Biochemist: The target is a 3CxxC-type domain-containing protein from Adineta ricciae, possibly just one domain of it. Its site is a helical surface flanked by loops, and the binder is a 93-residue minibinder.

Target sequence: MSLGAFKSALGMSLYDNPLPNGDRWIMQRLTNVVHEYYDGWFDVLYRMQARYRCKGGHDWTSSWTMILFRFYRNEKKHFGLIRLKRFGQRCAKCKDDREYYTGSCTNDEVWYITQCVLFHILQKCYEKRPIRDLDVLPYIIGIQNVPSNKPGGMAHQRECCEACAANYCQEMYKKLNKMQ

Starting binder: SKKKKRYERFLRFLEEEFAETREKLLALGVSPAFLSFVFSQPNASYSAIEALLEEHHPSFSSLSPERKERIARLLYWAQFLQRLIRNVEKKLQ

Structure prediction before any mutation:
Amino acid sequence: MSLGAFKSALGMSLYDNPLPNGDRWIMQRLTNVVHEYYDGWFDVLYRMQARYRCKGGHDWTSSWTMILFRFYRNEKKHFGLIRLKRFGQRCAKCKDDREYYTGSCTNDEVWYITQCVLFHILQKCYEKRPIRDLDVLPYIIGIQNVPSNKPGGMAHQRECCEACAANYCQEMYKKLNKMQ
Amino acid sequence: SKKKKRYERFLRFLEEEFAETREKLLALGVSPAFLSFVFSQPNASYSAIEALLEEHHPSFSSLSPERKERIARLLYWAQFLQRLIRNVEKKLQ
């Protein structure tokens, strides 16, 4: 699965549900994943299920696959930017392979996450009101997505997780704990 | 199934958001009949919604600019939620 699946799903959804003022939204690859907040930029982090296959021929499925959307609306120029990072995982069985593999997910997973992103874009960029505690992300993900009672990701292998290396797994655990 | 349960939870969340948005619109004086009319229309922008309000809502033109904007934003939000609810319902069929 590539950036193209999310880009296509966004395009189809925006055709069906145009944003206010006819703003154009452009999806790009996120290259700098450092935790920084710039004025007017928002982050939304999702956890999903994905299937992986390494070059050594090992397959695995993970329910702890992280995807980050970082978005910004330029009101004066009538456009928006969505920057997307699909965090990868290393193969736990290959000793010499340090590659983070991008997992594949179903079209249904892509559609679902795309709707959540659009909901957040509307809330943060167009409603311009404080998001209430009913954040779509924590409500939808929290009950079914934490396999362990302990903070720190006891259900997934931290040393294989790109999102852990980028310090995004702690943020997901914080969100899930708020919902509980 | 896990997929079905996820969409059922999403649907309940969206329905709660829609109900709250509808209550806010009613509190601002938007009639249920007008809401039904708007929800039968395609809607792309705040200005298009404002045009519908000017054309079909007898007291809209006399409202303050702030009140007009709030109604238009809530109507757009309600339309978005309704379309999303319908799409989620299709996933459950």

How do they meet?

Structural biologist: Binder helices 1 and 4 cover the target's Trp111, Tyr112, Phe119 and Leu122, with salt bridges to its Asp108, Glu109 and Arg132. All structures and binding effects here are computed, and none has been tested experimentally. Each design adds binder mutations to the template, the best design so far.

Biochemist: Take R6K/E17F. In helix 1, Arg6 pairs with the target's Asp108 and Glu109 and rests on Tyr112, while Glu17 pairs with Arg132.

Structural biologist: This is a better predicted binder and becomes the template. Lys6 keeps only Tyr112, while Phe17 lies against the target's Phe119, Ile131 and Arg132. Binder Leu74 and Trp77 also reach Ile131. The added nonpolar packing may outweigh the lost salt bridges, though neither mutation is tested alone.

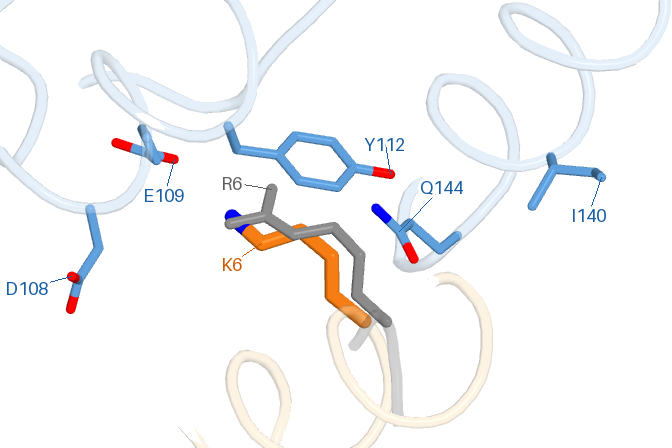
R6K is shown with the old side chain gray, the new one orange, and target residues including Asp108, Glu109 and Tyr112 blue. Dashes in these pictures mark polar contacts in a single prediction; the description keeps to bonds found in a majority of the models.

Biochemist: What about E20K/Y76F/F80L/N87Q? Glu20 pairs with target Arg132. In helix 4, Tyr76 hydrogen-bonds to the target's Pro18 backbone, Phe80 contacts Asn17, Phe119 and Leu122, and Asn87 touches Asp16 and Trp111.

Structural biologist: The calculation strongly disfavors it and finds no reliable pose. Removing Tyr76's hydroxyl, shrinking Phe80 and placing lysine near an arginine could all contribute.

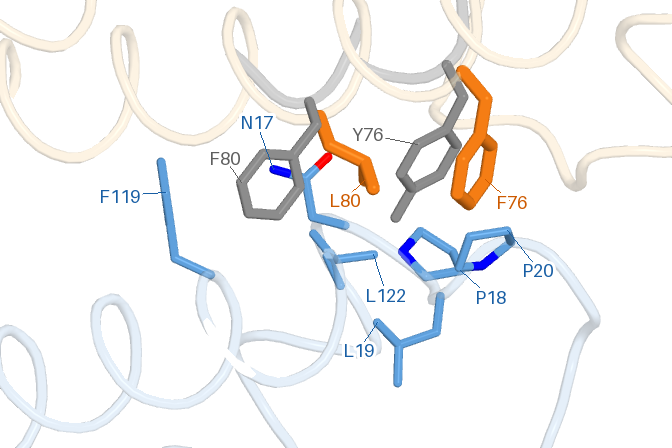
Y76F/F80L is overlaid on the template's pose, near target Asn17, Pro18, Phe119 and Leu122.

Biochemist: And K6V/Y46H/E69P/K91Q? Lys6 touches target Tyr112, Tyr46 in helix 3 meets Pro20, Glu69 pairs with Lys128, and Lys91 contacts Asp108 and Trp111.

Structural biologist: It comes out far behind in the prediction, in a different pose. Val6 now meets target Ile131 and His46 meets Asp108 and Trp111, while Pro69 and Gln91 have no steady partners. Lost salt bridges and a proline in helix 4 may undermine the original arrangement.

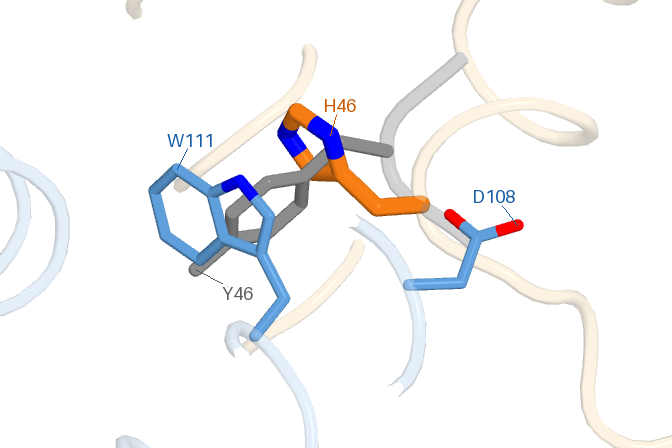
Y46H appears beside target Asp108 and Trp111, with the old binder laid onto the new pose.

Biochemist: K6R/F10Y/Y46W/E69A revisits Lys6, Tyr46 and Glu69 with those same partners, and changes Phe10, which rests on target Tyr112 and Gln115.

Structural biologist: It is predicted to bind much more weakly, and its placement is uncertain. The starting binder accommodates Arg6, so I suspect the added bulk at 10 or 46, or the missing charge at 69.

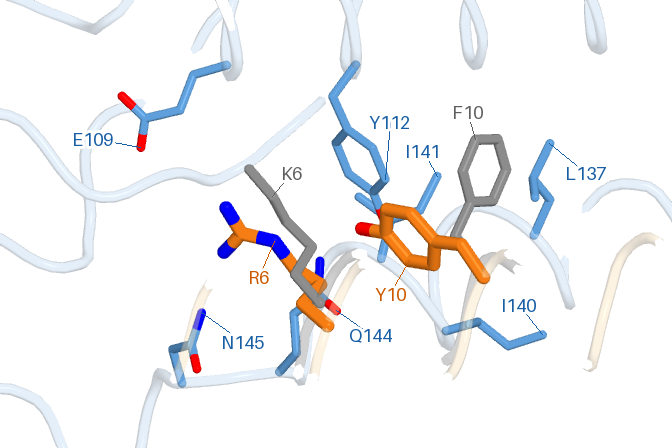
F10Y/K6R is superimposed on the template's pose, near target Glu109, Tyr112 and Ile141.

Biochemist: How does K6F/L84F fare? Lys6 lies on target Tyr112, and Leu84 sits among Trp111, Gln115 and Phe119.

Structural biologist: It is a far poorer predicted binder, with no trustworthy pose. A rigid ring may fit Leu84's space badly, but the change at 6 could equally be responsible.

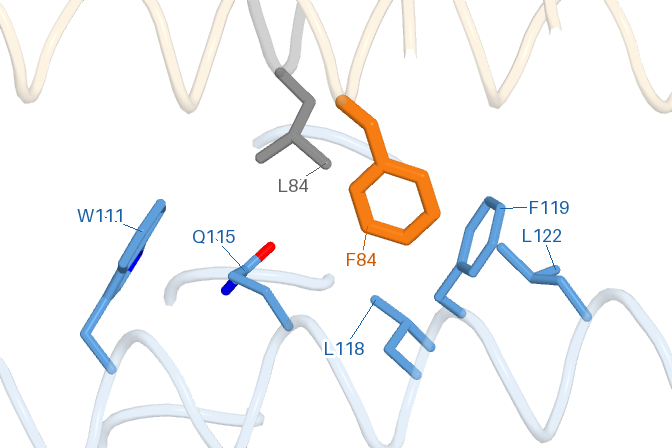
L84F is shown with target Trp111, Gln115, Leu118 and Phe119.

Biochemist: Consider F17R/Y76V. Phe17 covers target Phe119, Ile131 and Arg132. Besides its bond to Pro18, Tyr76 rests on Leu19, Pro20 and Leu122.

Structural biologist: The prediction puts it far behind and cannot place it confidently. Arginine would bring positive charge near target Arg132, and valine probably cannot span the space that tyrosine fills.

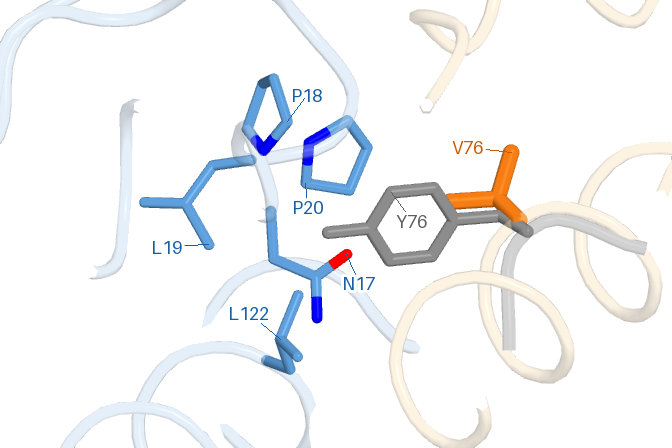
Y76V is laid onto the template's pose, beside target Pro18, Leu19, Pro20 and Leu122.

Biochemist: What happens with E20S/R73T? Glu20 pairs with target Arg132, and Arg73 hydrogen-bonds to the Tyr126 backbone, close to the like-charged Lys128.

Structural biologist: It is heavily disfavored by the calculation, and no clear pose emerges. Threonine is probably too short for that backbone bond and suits a helix less well, but this pair cannot separate the two mutations.

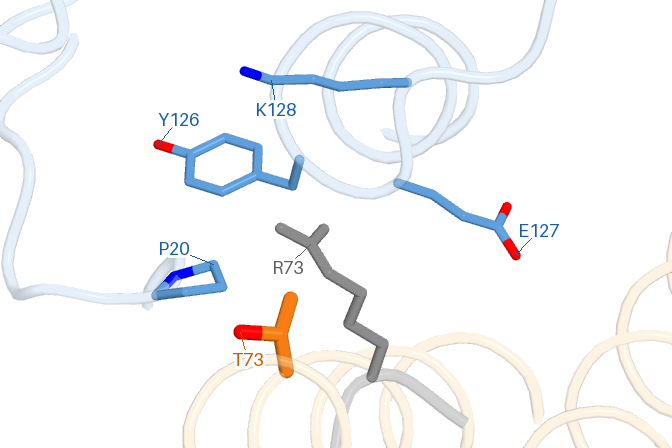
R73T is shown near target Tyr126, Glu127 and Lys128.

Biochemist: And Y7F/Y76R/Q79I/N87L? Tyr7 bonds to the target's Asp108 backbone and lies on Trp111 and Tyr112. Tyr76 holds the Pro18 loop, Gln79 grazes Asn17, and Asn87 contacts Asp16 and Trp111.

Structural biologist: Much weaker binding is predicted, without a dependable pose. Arginine may suit the target's leucines and prolines poorly, and Leu87's side chain cannot hydrogen-bond to Asp16.

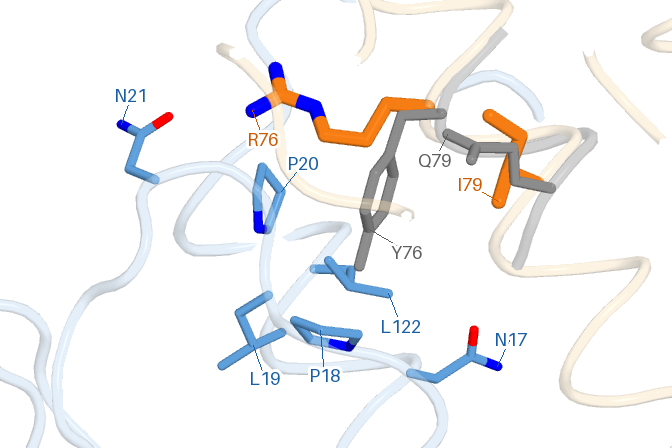
Y76R/Q79I is overlaid on the template's pose, along target Asn17, Pro18, Leu19 and Pro20.

Biochemist: Next is K2M/F13M/R70Q/L84V. Lys2 has no steady partner, and Arg70 sits near target Arg129. Phe13 touches Phe119, Arg132, Leu137 and Ile140, and Leu84 touches Trp111, Gln115 and Phe119.

Structural biologist: This falls far behind in the prediction. Met2 and Gln70 make no lasting contact, Met13 keeps only target Leu137, and Val84 only Phe119. Binder Phe17 slips off Phe119 and Ile131. Thinner central packing probably outweighs any relief of charge repulsion.

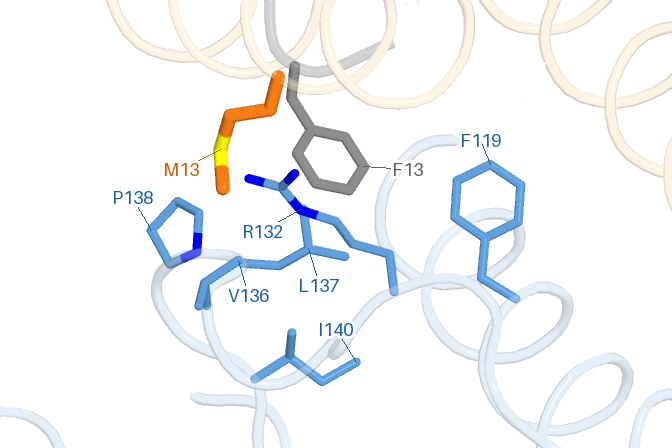
F13M is shown among target Phe119, Arg132, Leu137 and Ile140.

Biochemist: What of K3A/K6Q? Lys3 forms a salt bridge with target Asp108, and Lys6 leans on Tyr112.

Structural biologist: It is a poorer predicted binder. Gln6 still touches target Tyr112, but Ala3 loses Asp108, and binder Arg9 leaves Gln144. Removing positive charge beside this acidic patch is the likely cost.

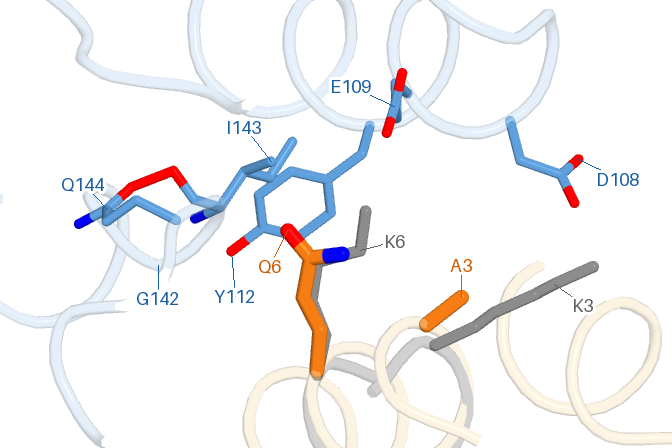
K3A/K6Q is shown near target Asp108, Glu109 and Tyr112.

Biochemist: K3I/E20R/F80H/L84N changes the partners of target Asp108 and Arg132, along with Phe80 and Leu84, which both lie on target Phe119.

Structural biologist: The calculation disfavors it by a wide margin, leaving the pose unresolved. Burying polar histidine and asparagine against a nonpolar surface is probably costly, and the charge changes may add to that.

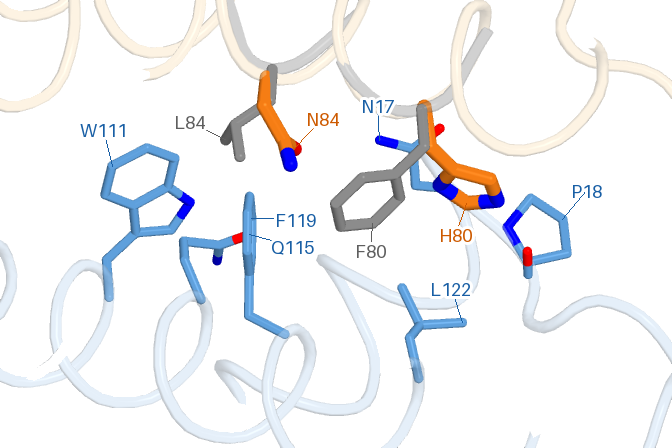
F80H/L84N is placed on the template's pose, near target Trp111, Gln115, Phe119 and Leu122.

Biochemist: How about K2Y/Y7F/F80Y/K91R? Lys2 is free, and Tyr7 bonds to the target's Asp108 backbone. Phe80 contacts Asn17, Phe119 and Leu122, and Lys91 contacts Asp108 and Trp111.

Structural biologist: It is predicted to bind more tightly, and all four mutations join the template. Tyr2 brushes target Gln49, Phe7 keeps its packing without the hydrogen bond, and Tyr80 and Arg91 retain their predecessors' partners. Binder Arg73 trades its Tyr126 bond for a salt bridge with Glu127. Such similar contacts do not clearly explain the gain.

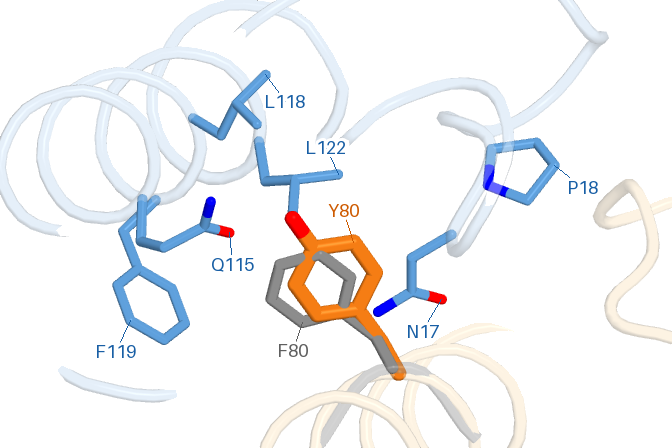
F80Y is shown beside target Asn17, Phe119 and Leu122.

Biochemist: On that template, what does K3R/K24L/Y76W/L84F do? Lys3 pairs with target Asp108, Lys24 bonds to the Ile131 backbone, Tyr76 bonds to Pro18, and Leu84 meets Trp111, Gln115 and Phe119.

Structural biologist: It is a much poorer predicted binder. Arg3 keeps its salt bridge, but Leu24 and Trp76 lose the backbone bonds. Phe84 exchanges target Trp111 for Leu118, and binder Phe10 and Asn87 also leave Trp111. The larger rings may shift the surrounding packing.

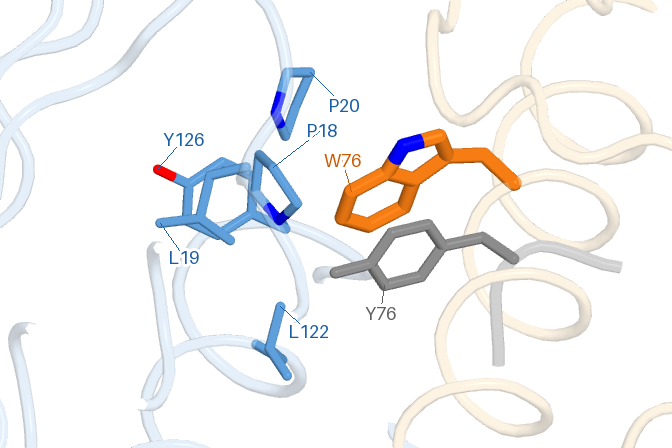
Y76W is shown with target Pro18, Pro20, Leu122 and Tyr126.

Biochemist: And K6G/F10I/F13M/E20D? Lys6 now contacts target Glu109 and Ile141. Phe10 lies on Trp111, Tyr112 and Gln115, Phe13 on Phe119 and Arg132, and Glu20 pairs with Arg132.

Structural biologist: It trails badly in the prediction, with no convincing pose. Losing both rings probably strips packing from helix 1, which glycine may also destabilize.

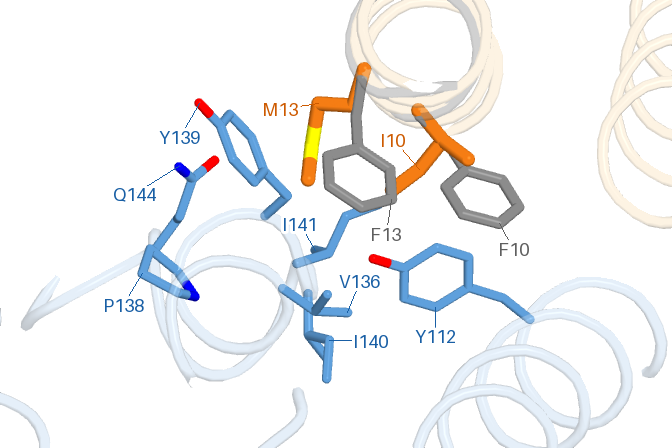
F10I/F13M is overlaid on the template's pose, near target Tyr112, Ile140 and Ile141.

Biochemist: What about E16D/F17M/L74M/R83K? Glu16 pairs with target Arg132, Phe17 touches Arg132 and Ile131, Leu74 also touches Ile131, and Arg83 rests on Asn17.

Structural biologist: These modest-looking swaps are strongly disfavored by the calculation. Lys83 stays on target Asn17, but Asp16 loses its partner, Met17 touches only Phe119, and Met74 just grazes Glu127. Uncovering Ile131 may matter, as may the salt bridges lost by binder Lys6 and Arg73.

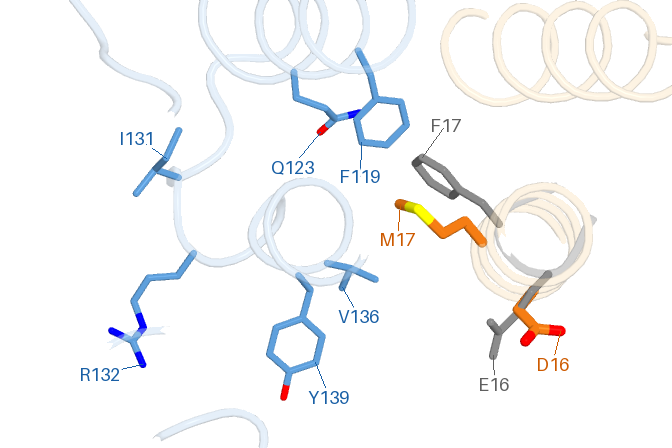
F17M/E16D is shown near target Phe119, Ile131 and Arg132.

Biochemist: Then K3R/E20S, where Lys3 pairs with target Asp108 and Glu20 with Arg132?

Structural biologist: It comes out about level in the prediction, so the template stays. Arg3 preserves the Asp108 pairing, while Ser20 and binder Glu16 both let go of Arg132. Those bridges seem dispensable here, which points toward R73T as the problem in E20S/R73T, although the template differs.

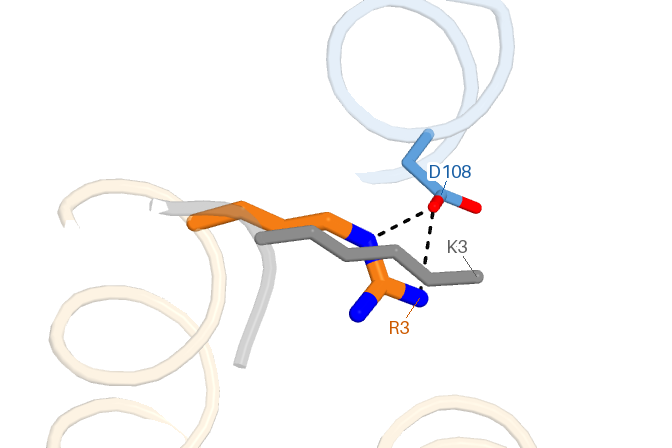
K3R is shown beside target Asp108.

Biochemist: Which design is best overall?

Structural biologist: The one carrying K2Y/R6K/Y7F/E17F/F80Y/K91R. It is a far better predicted binder than the start, with a confidently modeled interface.

Final binder: SYKKKKFERFLRFLEEFFAETREKLLALGVSPAFLSFVFSQPNASYSAIEALLEEHHPSFSSLSPERKERIARLLYWAQYLQRLIRNVEKRLQ

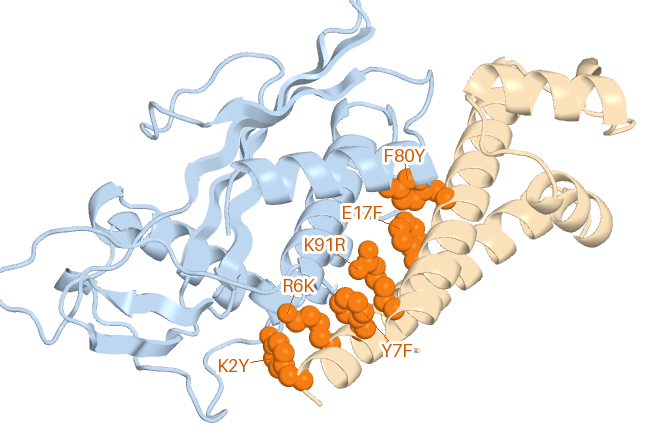
The final complex shows the target in pale blue, the binder in pale orange, and side chains that differ from the start as orange spheres.

Biochemist: So what does this target want from a binder?

Structural biologist: Most mutations come in groups, so individual preferences are inferences. The predictions favor aromatic binder residues at 7 and 10 against target Trp111 and Tyr112, at 13, 77 and 80 around Phe119, and at 17 beside Ile131. They favor leucine at 74 and 84, and Tyr76 with its bond to the target's Pro18 backbone.

At the edges, they favor positive side chains at binder positions 3, 6 and 91 near target Asp108 and Glu109, and Arg73 by Glu127. Binder position 3 appears to accept lysine or arginine, and position 20 can do without its acid. The calculations disfavor designs that replace the central rings with smaller or nonaromatic side chains, resize Leu84 or make it polar, substitute Tyr76, or strip positive charge from beside the target's acidic patch.